Engineer: This site asks a binder to cover exposed nonpolar side chains on a helical face while also satisfying the charges and backbone groups of a neighbouring loop. The target is an AraC effector-binding domain-containing protein from Methanobacterium, possibly one domain of the full protein.

Target sequence: MEIKFKNIKERQVAYIIATGRAHIPHIFGELMDYITKNNISTIEHYYCTFFNNTLDVDHEELHYEIGIPLTGDVPGEGRIQIKKIPGNQVVSTIHKGSYNQMNHVYHTLLEHSIKNGYIISGPATEIYIKGTPEVSRNEVSVEVRFPVIKK

Starting 69-residue minibinder: MSEPLTPEEVEELFEEIEETEREDPESVNFAMAIFDIDDPEKVLDLPPEYVRLFLKLLKFFARFRRRLQ

Co-folded model of the target and the binder:
């Protein structure tokens, strides 16, 4: 696992905040309709930020934000809101593997950050990216980021 | 409550899954993660509304596939 500390730029996003794992498919449906209606030409970088990142909480209590990056001014719609996320420093890795390995990925990023004199300053964000052409069943390519501050 | 799936919808679903697995298998894996399943054959265990969303998602990814090839 290659782990990087990097500065990421301010970005504008369209997003939905929700609670409950069961709602995620509908949220993607709403974002897809929004993308189509507004002729947004790229959707390659859906992200999900887990505010109570909890493999141990009930699915009904999962609290999260799902969104897409925007390159221009596009108005919000319904429960889709628009914001600018400030630039910040992150610890980052690209996970290519099963989604059920995510606890290990989070733990590794946390440990690595502490060993290098960083404090985790916010929730994890998963960014869904295209990986290599060769994939196994249930393998995904996900960039995992935690915001950090150097001590 | 969603209407039951028609035989035509079931056939279309599996055609789209097969095509996506051949052309862009990572998109099937991503869709399965969204719907919290670990096998594309389990899609039919979902409520019909969710099955239609799964199919819609695969078709959406297919629309942008040309931009990556």
């Amino acid at each position: 696992m290659e782990i990087k500390f990097k500065n990421i730029k301010e970005r504008q996003v369209a997003y939905i905040i929700a609670t409950g794992r069961a709602h995620i498919p509908h949220i993607f449906g709403e974002l897809m309709d929004y993308i189509t209606k507004n002729n947004i030409s790229t959707i390659e970088h859906y992200y999900c930020t887990f505010f109570n990142n909890t493999l141990d909480v009930d699915h009904e209590e999962l609290h999260y934000e799902i969104g897409i990056p925007l390159t221009g001014d596009v108005p919000g719609e319904g429960r889709i809101q628009i914001k600018k996320i400030p630039g910040n420093q992150v610890v980052s890795t690209i996970h290519k593997g099963s989604y059920n390995q995510m606890n290990h990925v989070y733990h590794t990023l946390l440990e690595h950050s502490i060993k290098n004199g960083y404090i985790i300053s916010g929730p994890a964000t998963e960014i869904y990216i295209k990986g290599t052409p060769e994939v196994s069943r249930n393998e995904v390519s996900v960039e995992v980021r935690f915001p950090v501050i150097k001590k | 409550m969603s209407e039951p799936l028609t035989p035509e919808e079931v056939e279309e679903l599996f055609e789209e899954i097969e095509e996506t697995e051949r052309e862009d298998p990572e998109s099937v894996n991503f869709a399965m993660a969204i719907f919290d399943i670990d096998d594309p054959e389990k899609v039919l265990d979902l409520p019909p509304e969710y099955v239609r969303l799964f199919l819609k998602l695969l078709k959406f990814f297919a629309r942008f596939r040309r931009r990556l090839q």

Analyst: All structures and binding outcomes here come from computational prediction, not measurement. The binder meets the target mainly through its second and fourth helices. Each round alters the binder and is compared with the reference, the best design so far.

Engineer: What happens with Arg65 to Ser and Leu68 to Gln?

Analyst: The predicted effect is positive, and both enter the reference. Neither fourth-helix position has a steady contact beforehand, and afterwards Ser65 only grazes target Lys130. Binder Leu57 gains target Phe28, while binder Phe60 and Phe61 lose target Ile43. The contacts do not clearly explain the benefit.

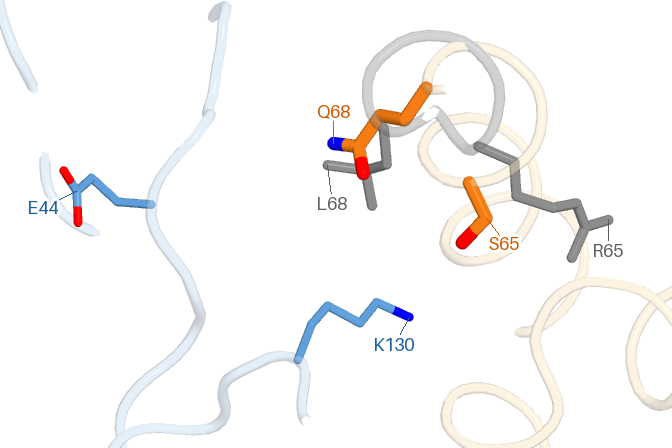
Arg65 to Ser and Leu68 to Gln near target Glu44 and Lys130, with old side chains gray, new ones orange and target residues blue. The close-ups each come from a single predicted structure, whose polar contacts are dashed; the text follows the consensus of the predictions, so the two can differ.

Engineer: How about Leu53 to Met with Leu57 to Ile, in the same helix?

Analyst: That has a strongly negative predicted effect. Met53 keeps the leucine's contacts with target Pro25 and His26, but Ile57 loses target Phe28 and retains only Met32. Isoleucine branches closer to the backbone and may not reach as well, though either substitution could be responsible.

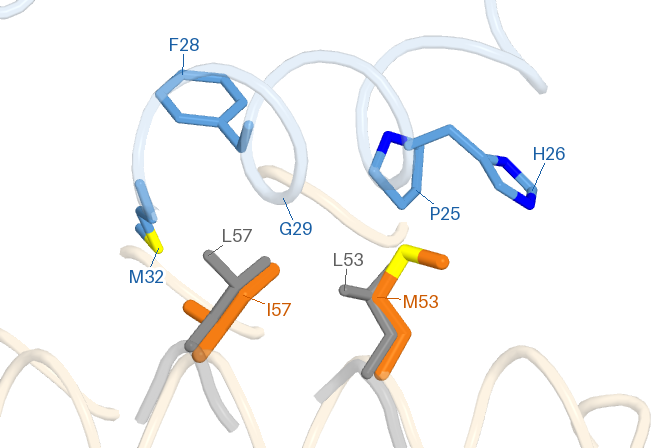
Leu53 to Met and Leu57 to Ile beside target Pro25, His26, Phe28 and Met32.

Engineer: And Asp24 to Glu with Phe30 to Tyr?

Analyst: The predicted effect is negative and large. Glu24, in the loop before the second helix, preserves the salt bridge to target Lys130. Within that helix, Phe30 rests against target Phe28 and Tyr128. Tyr30 gives up the former and hydrogen-bonds to the backbone of target Ile129 and Ser141. Its hydroxyl may draw the ring away from a better nonpolar fit.

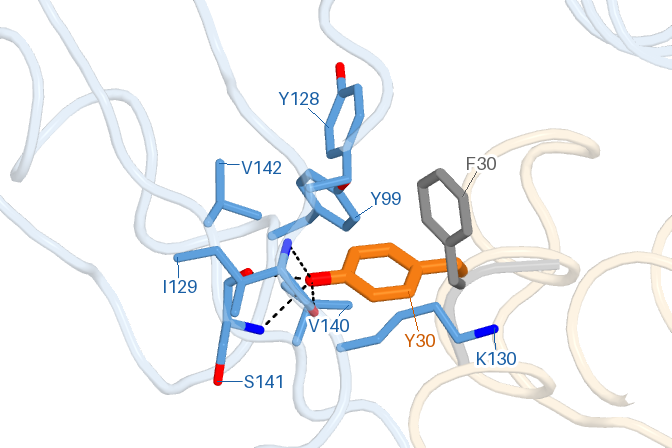
Phe30 to Tyr among target Tyr128, Ile129, Lys130 and Ser141.

Engineer: What about Ile34 to Met and Leu57 to Arg?

Analyst: The prediction is sharply negative, with no reliable placement of the binder. In the reference, second-helix Ile34 nestles against target Ile24, Pro25 and Phe28, and Leu57 covers target Phe28 and Met32. A charge is plausibly unwelcome on that oily surface, but the substitutions cannot be separated.

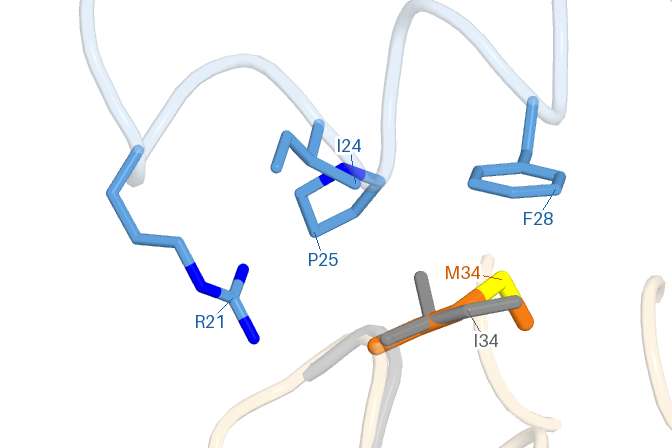
Ile34 to Met, overlaid on the reference pose, near target Arg21, Ile24, Pro25 and Phe28.

Engineer: What do Phe60 to Met and Phe61 to Ile do?

Analyst: Together they have a large negative predicted effect. Fourth-helix Phe60 covers target Met32 and Ile35, whereas Met60 touches target Met32 and Asp33. Position 61 trades a glancing contact with target Tyr46 for packing against Met32. The broad rings may cover this patch better.

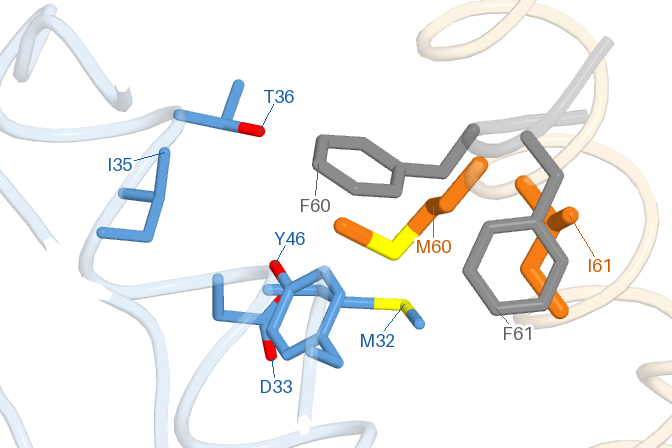
Phe60 to Met and Phe61 to Ile near target Met32, Asp33, Ile35 and Tyr46.

Engineer: And Phe35 to Tyr with Leu57 to Met?

Analyst: Strongly negative in the prediction, and the binder's position becomes uncertain. Phe35, in the second helix, normally lies against target Pro25, and Leu57 against target Phe28 and Met32. An added hydroxyl or a more flexible chain could disturb that packing, but no dependable structure shows which.

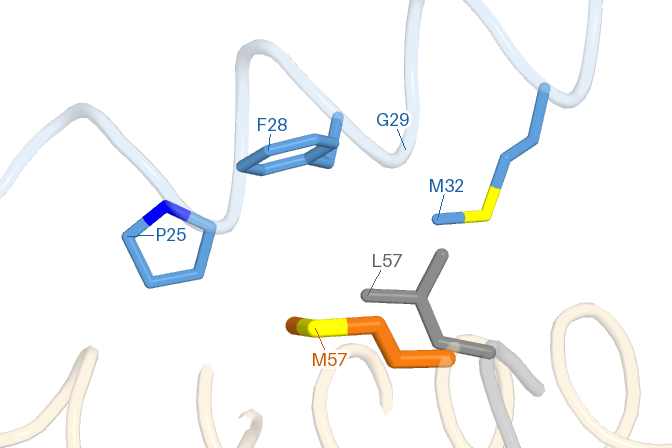
Leu57 to Met beside target Pro25, Phe28 and Met32.

Engineer: What does Phe30 to Met do alone?

Analyst: Its predicted effect is heavily negative, again without a trustworthy pose. Methionine is also hydrophobic, so I infer that the rigid, flat ring matters against target Phe28 and Tyr128.

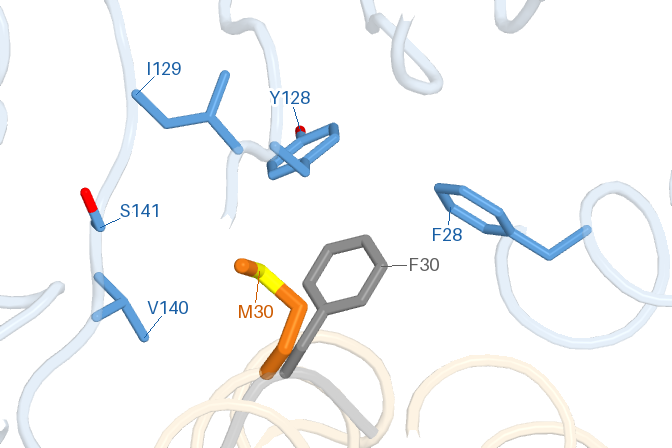
Phe30 to Met near target Phe28, Tyr128 and Val140.

Engineer: How do Glu26 to Arg and Ser65 to Gly fare?

Analyst: The pair is predicted to have a large negative effect. Second-helix Glu26 hydrogen-bonds to the backbone of target Gly131 and Ser141, and to the latter's side chain. Arg26 packs nearby without those bonds, probably because it donates hydrogen bonds where glutamate accepts them. Gly65 still skims target Lys130, though glycine may loosen the helix.

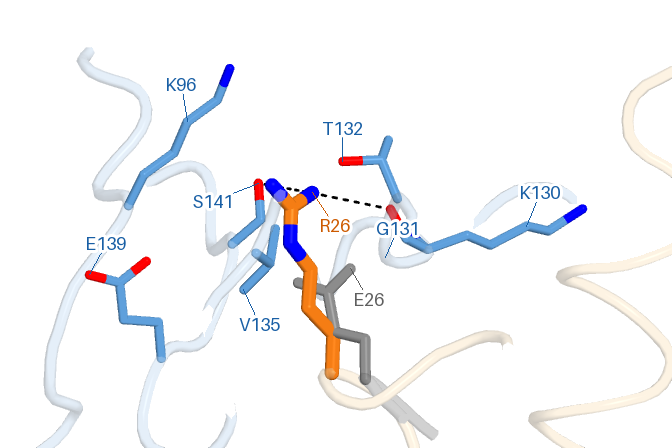
Glu26 to Arg near target Lys130, Gly131, Val135 and Ser141.

Engineer: What about Asn29 to Glu with Phe60 to Glu?

Analyst: The modelled effect is strongly negative. From the second helix, Asn29 hydrogen-bonds to the backbone of target Ser136, Asn138 and Glu139. Glu29 stays close but loses those bonds, perhaps for lack of an amide donor. Glu60 loses target Ile35 and puts a charge against Met32. Both may contribute.

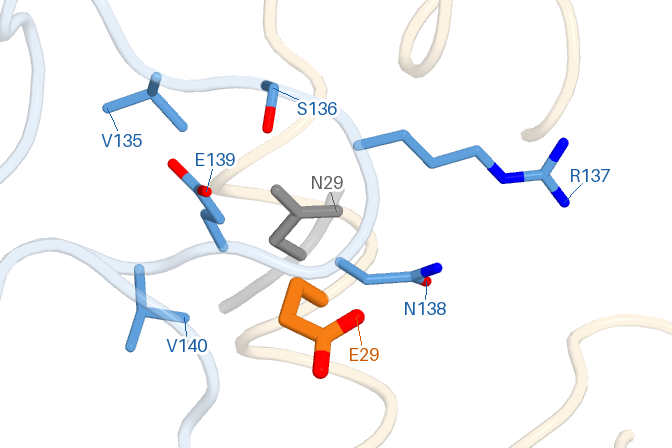
Asn29 to Glu beside target Ser136, Asn138 and Glu139.

Engineer: And Ile34 to Leu with Leu53 to Val?

Analyst: The predicted effect is very negative, leaving no dependable binding arrangement. Both original residues touch target Pro25, with Ile34 also reaching target Ile24 and Phe28, and Leu53 reaching target His26. The replacements remain hydrophobic, which suggests that branching or length matters.

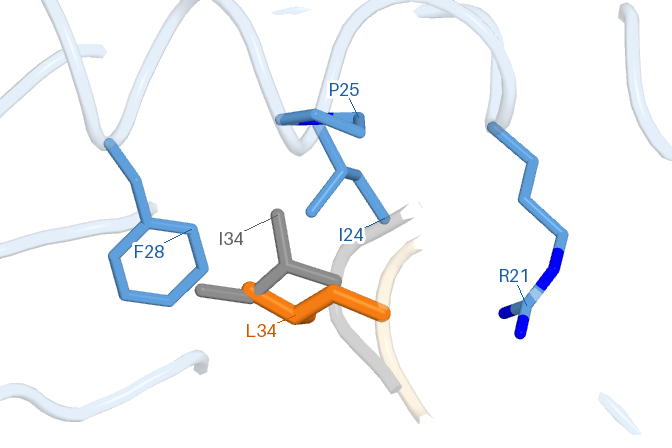
Ile34 to Leu near target Arg21, Ile24, Pro25 and Phe28.

Engineer: What does Glu26 to Asn do?

Analyst: Alone, it has a large negative predicted effect. Asn26 keeps a hydrogen bond to the backbone of target Ser141, but loses the bond to Gly131 and the packing against target Lys130, Val135 and Val140. Given the arginine result too, glutamate's combination of reach and negative charge seems to suit this spot.

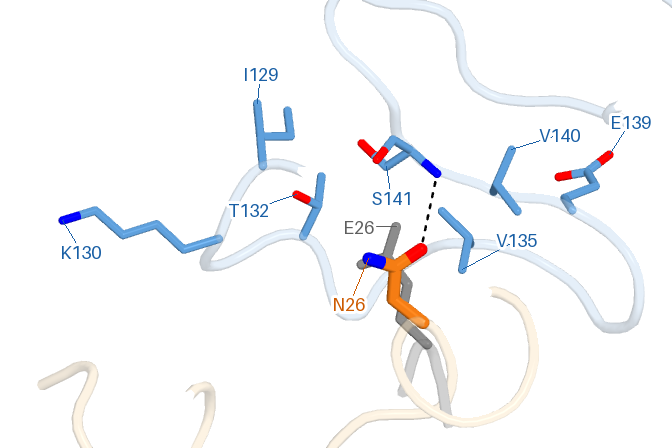
Glu26 to Asn near target Lys130, Val135, Val140 and Ser141.

Engineer: How about Tyr50 to Asp?

Analyst: Here the predicted effect is positive, so Asp50 joins the reference. Tyr50, early in the fourth helix, lies against target Pro25 and His26 and hydrogen-bonds to the backbone of target Ala22. Asp50 replaces all that with a hydrogen bond to target His26. A compact polar partner may suit the histidine better than a bulky ring.

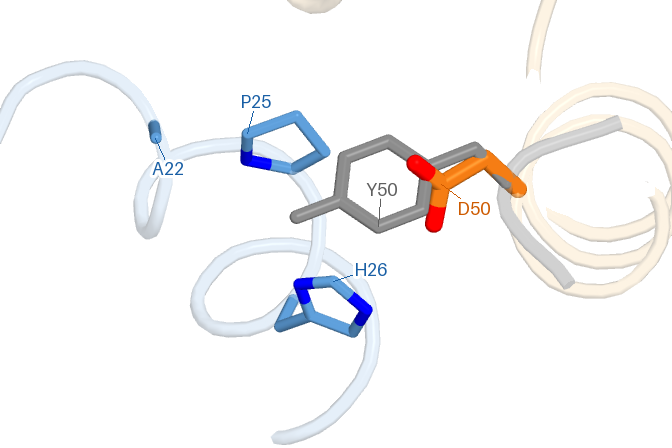
Tyr50 to Asp beside target Ala22, Pro25 and His26.

Engineer: And Phe30 to Ile with Phe64 to Leu?

Analyst: The prediction turns strongly negative. Ile30 touches target Lys130 but loses Phe28 and Tyr128. Fourth-helix position 64 has no steady contact either way, so the missing ring at 30 is the likelier cause.

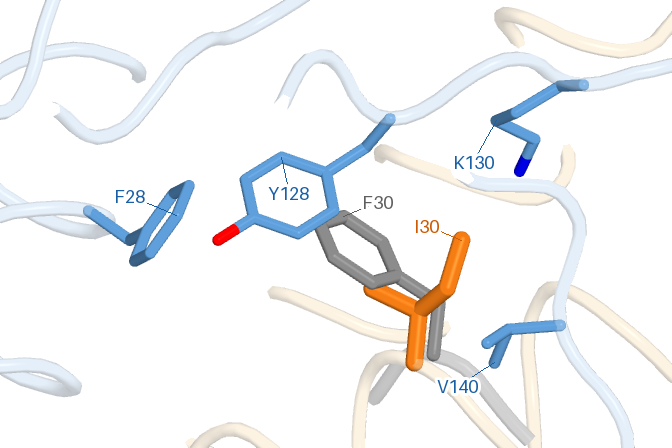
Phe30 to Ile near target Phe28, Tyr128 and Lys130.

Engineer: What about Asp24 to Tyr with Phe64 to Leu?

Analyst: This pair has a positive predicted effect, and both are carried forward. Tyr24 gives up the salt bridge to target Lys130 without finding a steady partner, and Leu64 just brushes target Tyr46. Binder Gln68 gains a hydrogen bond to the backbone of target Glu44. That may help, but neither substitution can take the credit alone.

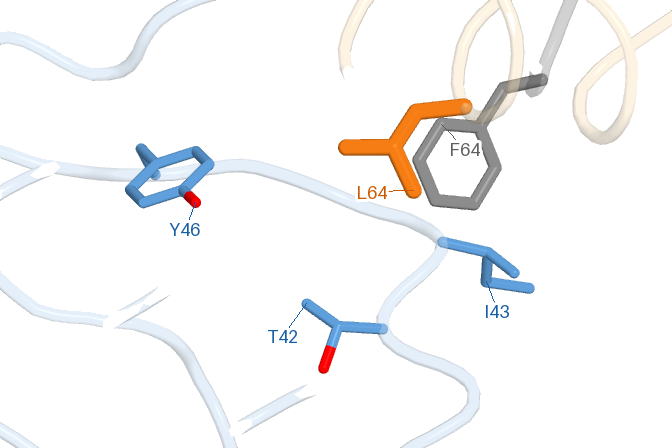
Phe64 to Leu near target Thr42, Ile43 and Tyr46.

Engineer: What does Leu57 to Ile do by itself?

Analyst: A large negative effect is predicted. Ile57 again keeps target Met32 and loses Phe28, and the hydrogen bonds from binder Asp50 and Gln68 disappear. Leucine's shape appears to be what spans this patch.

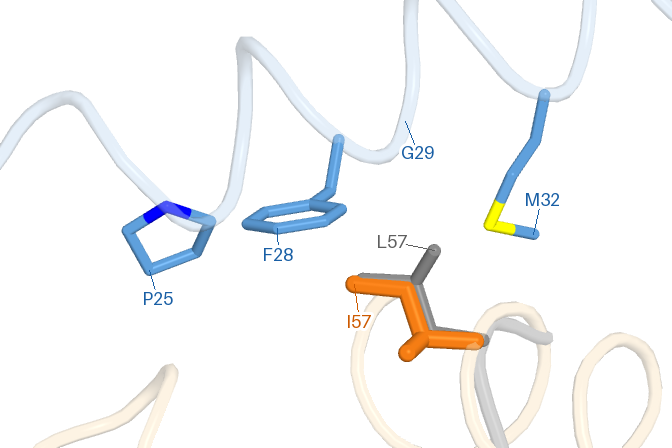
Leu57 to Ile beside target Pro25, Phe28 and Met32.

Engineer: And Phe30 to Leu with Asp50 to Gln?

Analyst: The computed effect is strongly negative. Phe30 now touches target Phe28, Tyr128 and Lys130, of which Leu30 retains only Tyr128. Gln50 loses the bond to target His26 and merely skims Pro25. Either loss could matter.

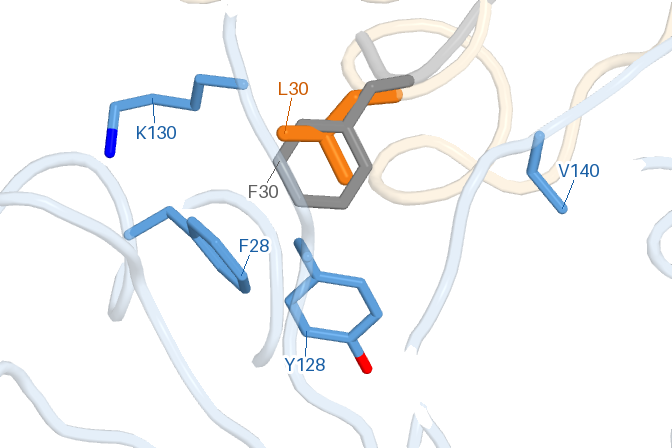
Phe30 to Leu near target Phe28, Tyr128 and Lys130.

Engineer: How about Phe30 to Met with Asp50 to Asn?

Analyst: Their predicted effect is negative by a wide margin. Asn50 preserves the bond to target His26, while Met30 contacts target Tyr128 and Val140 but misses Phe28 and Lys130. Since methionine also fares badly alone, it is the likelier cause.

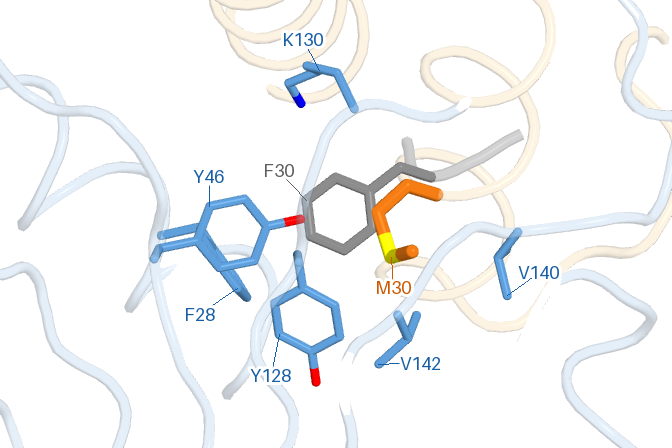
Phe30 to Met among target Phe28, Tyr128, Lys130 and Val140.

Engineer: What about Asn29 to Ala with Leu53 to Ala?

Analyst: The predicted effect is deeply negative, and the binder has no convincing placement. Alanine cannot make Asn29's side-chain bonds to the target loop, and presumably falls short of target Pro25 and His26 from position 53. Their separate costs are unknown.

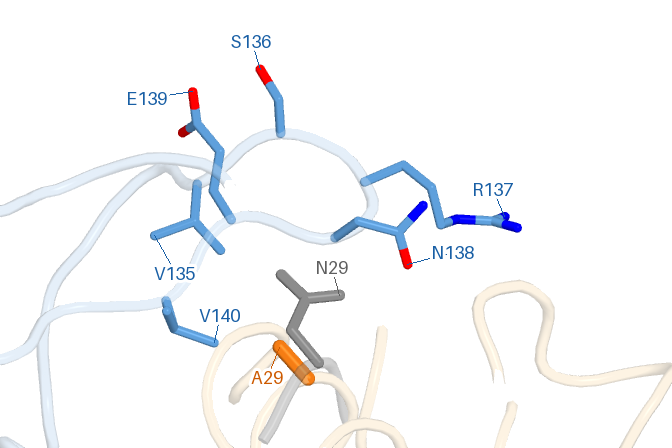
Asn29 to Ala, overlaid on the reference pose, beside target Ser136, Asn138 and Glu139.

Engineer: Which design comes out best overall?

Analyst: The one carrying Asp24 to Tyr, Tyr50 to Asp, Phe64 to Leu, Arg65 to Ser and Leu68 to Gln. It is predicted to be far better than the start, with a confidently modelled interface.

Its sequence: MSEPLTPEEVEELFEEIEETEREYPESVNFAMAIFDIDDPEKVLDLPPEDVRLFLKLLKFFARLSRRQQ

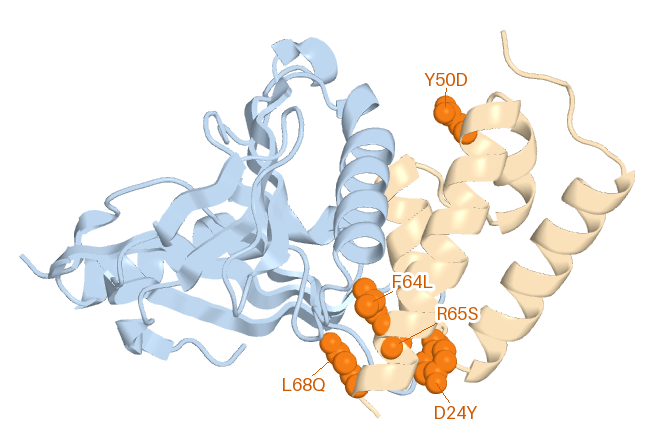
The whole final complex, with the target pale blue, the binder pale orange and side chains that differ from the start as orange spheres.

Engineer: So what does this target want from a binder?

Analyst: The predictions favor a closely fitted nonpolar centre, with binder Phe30 against target Phe28 and Tyr128, and binder Leu57 spanning target Phe28 and Met32. They also favor keeping binder Ile34, Phe35 and Leu53 around target Pro25, and binder Phe60 and Phe61 near target Tyr46, though those are only changed in pairs.

At the polar edge, they favor binder Glu26 by target Val135, although its hydrogen bonds there do not persist in the final model. They also favor the amide of binder Asn29 against the target loop's backbone, and a small hydrogen-bonding Asp50 facing target His26. Binder positions 24, 64, 65 and 68 leave room for change.

The things to avoid are charges on the nonpolar patch, arginine or asparagine at binder position 26, and seemingly conservative swaps at 30 and 57, where shape appears to matter as much as hydrophobicity.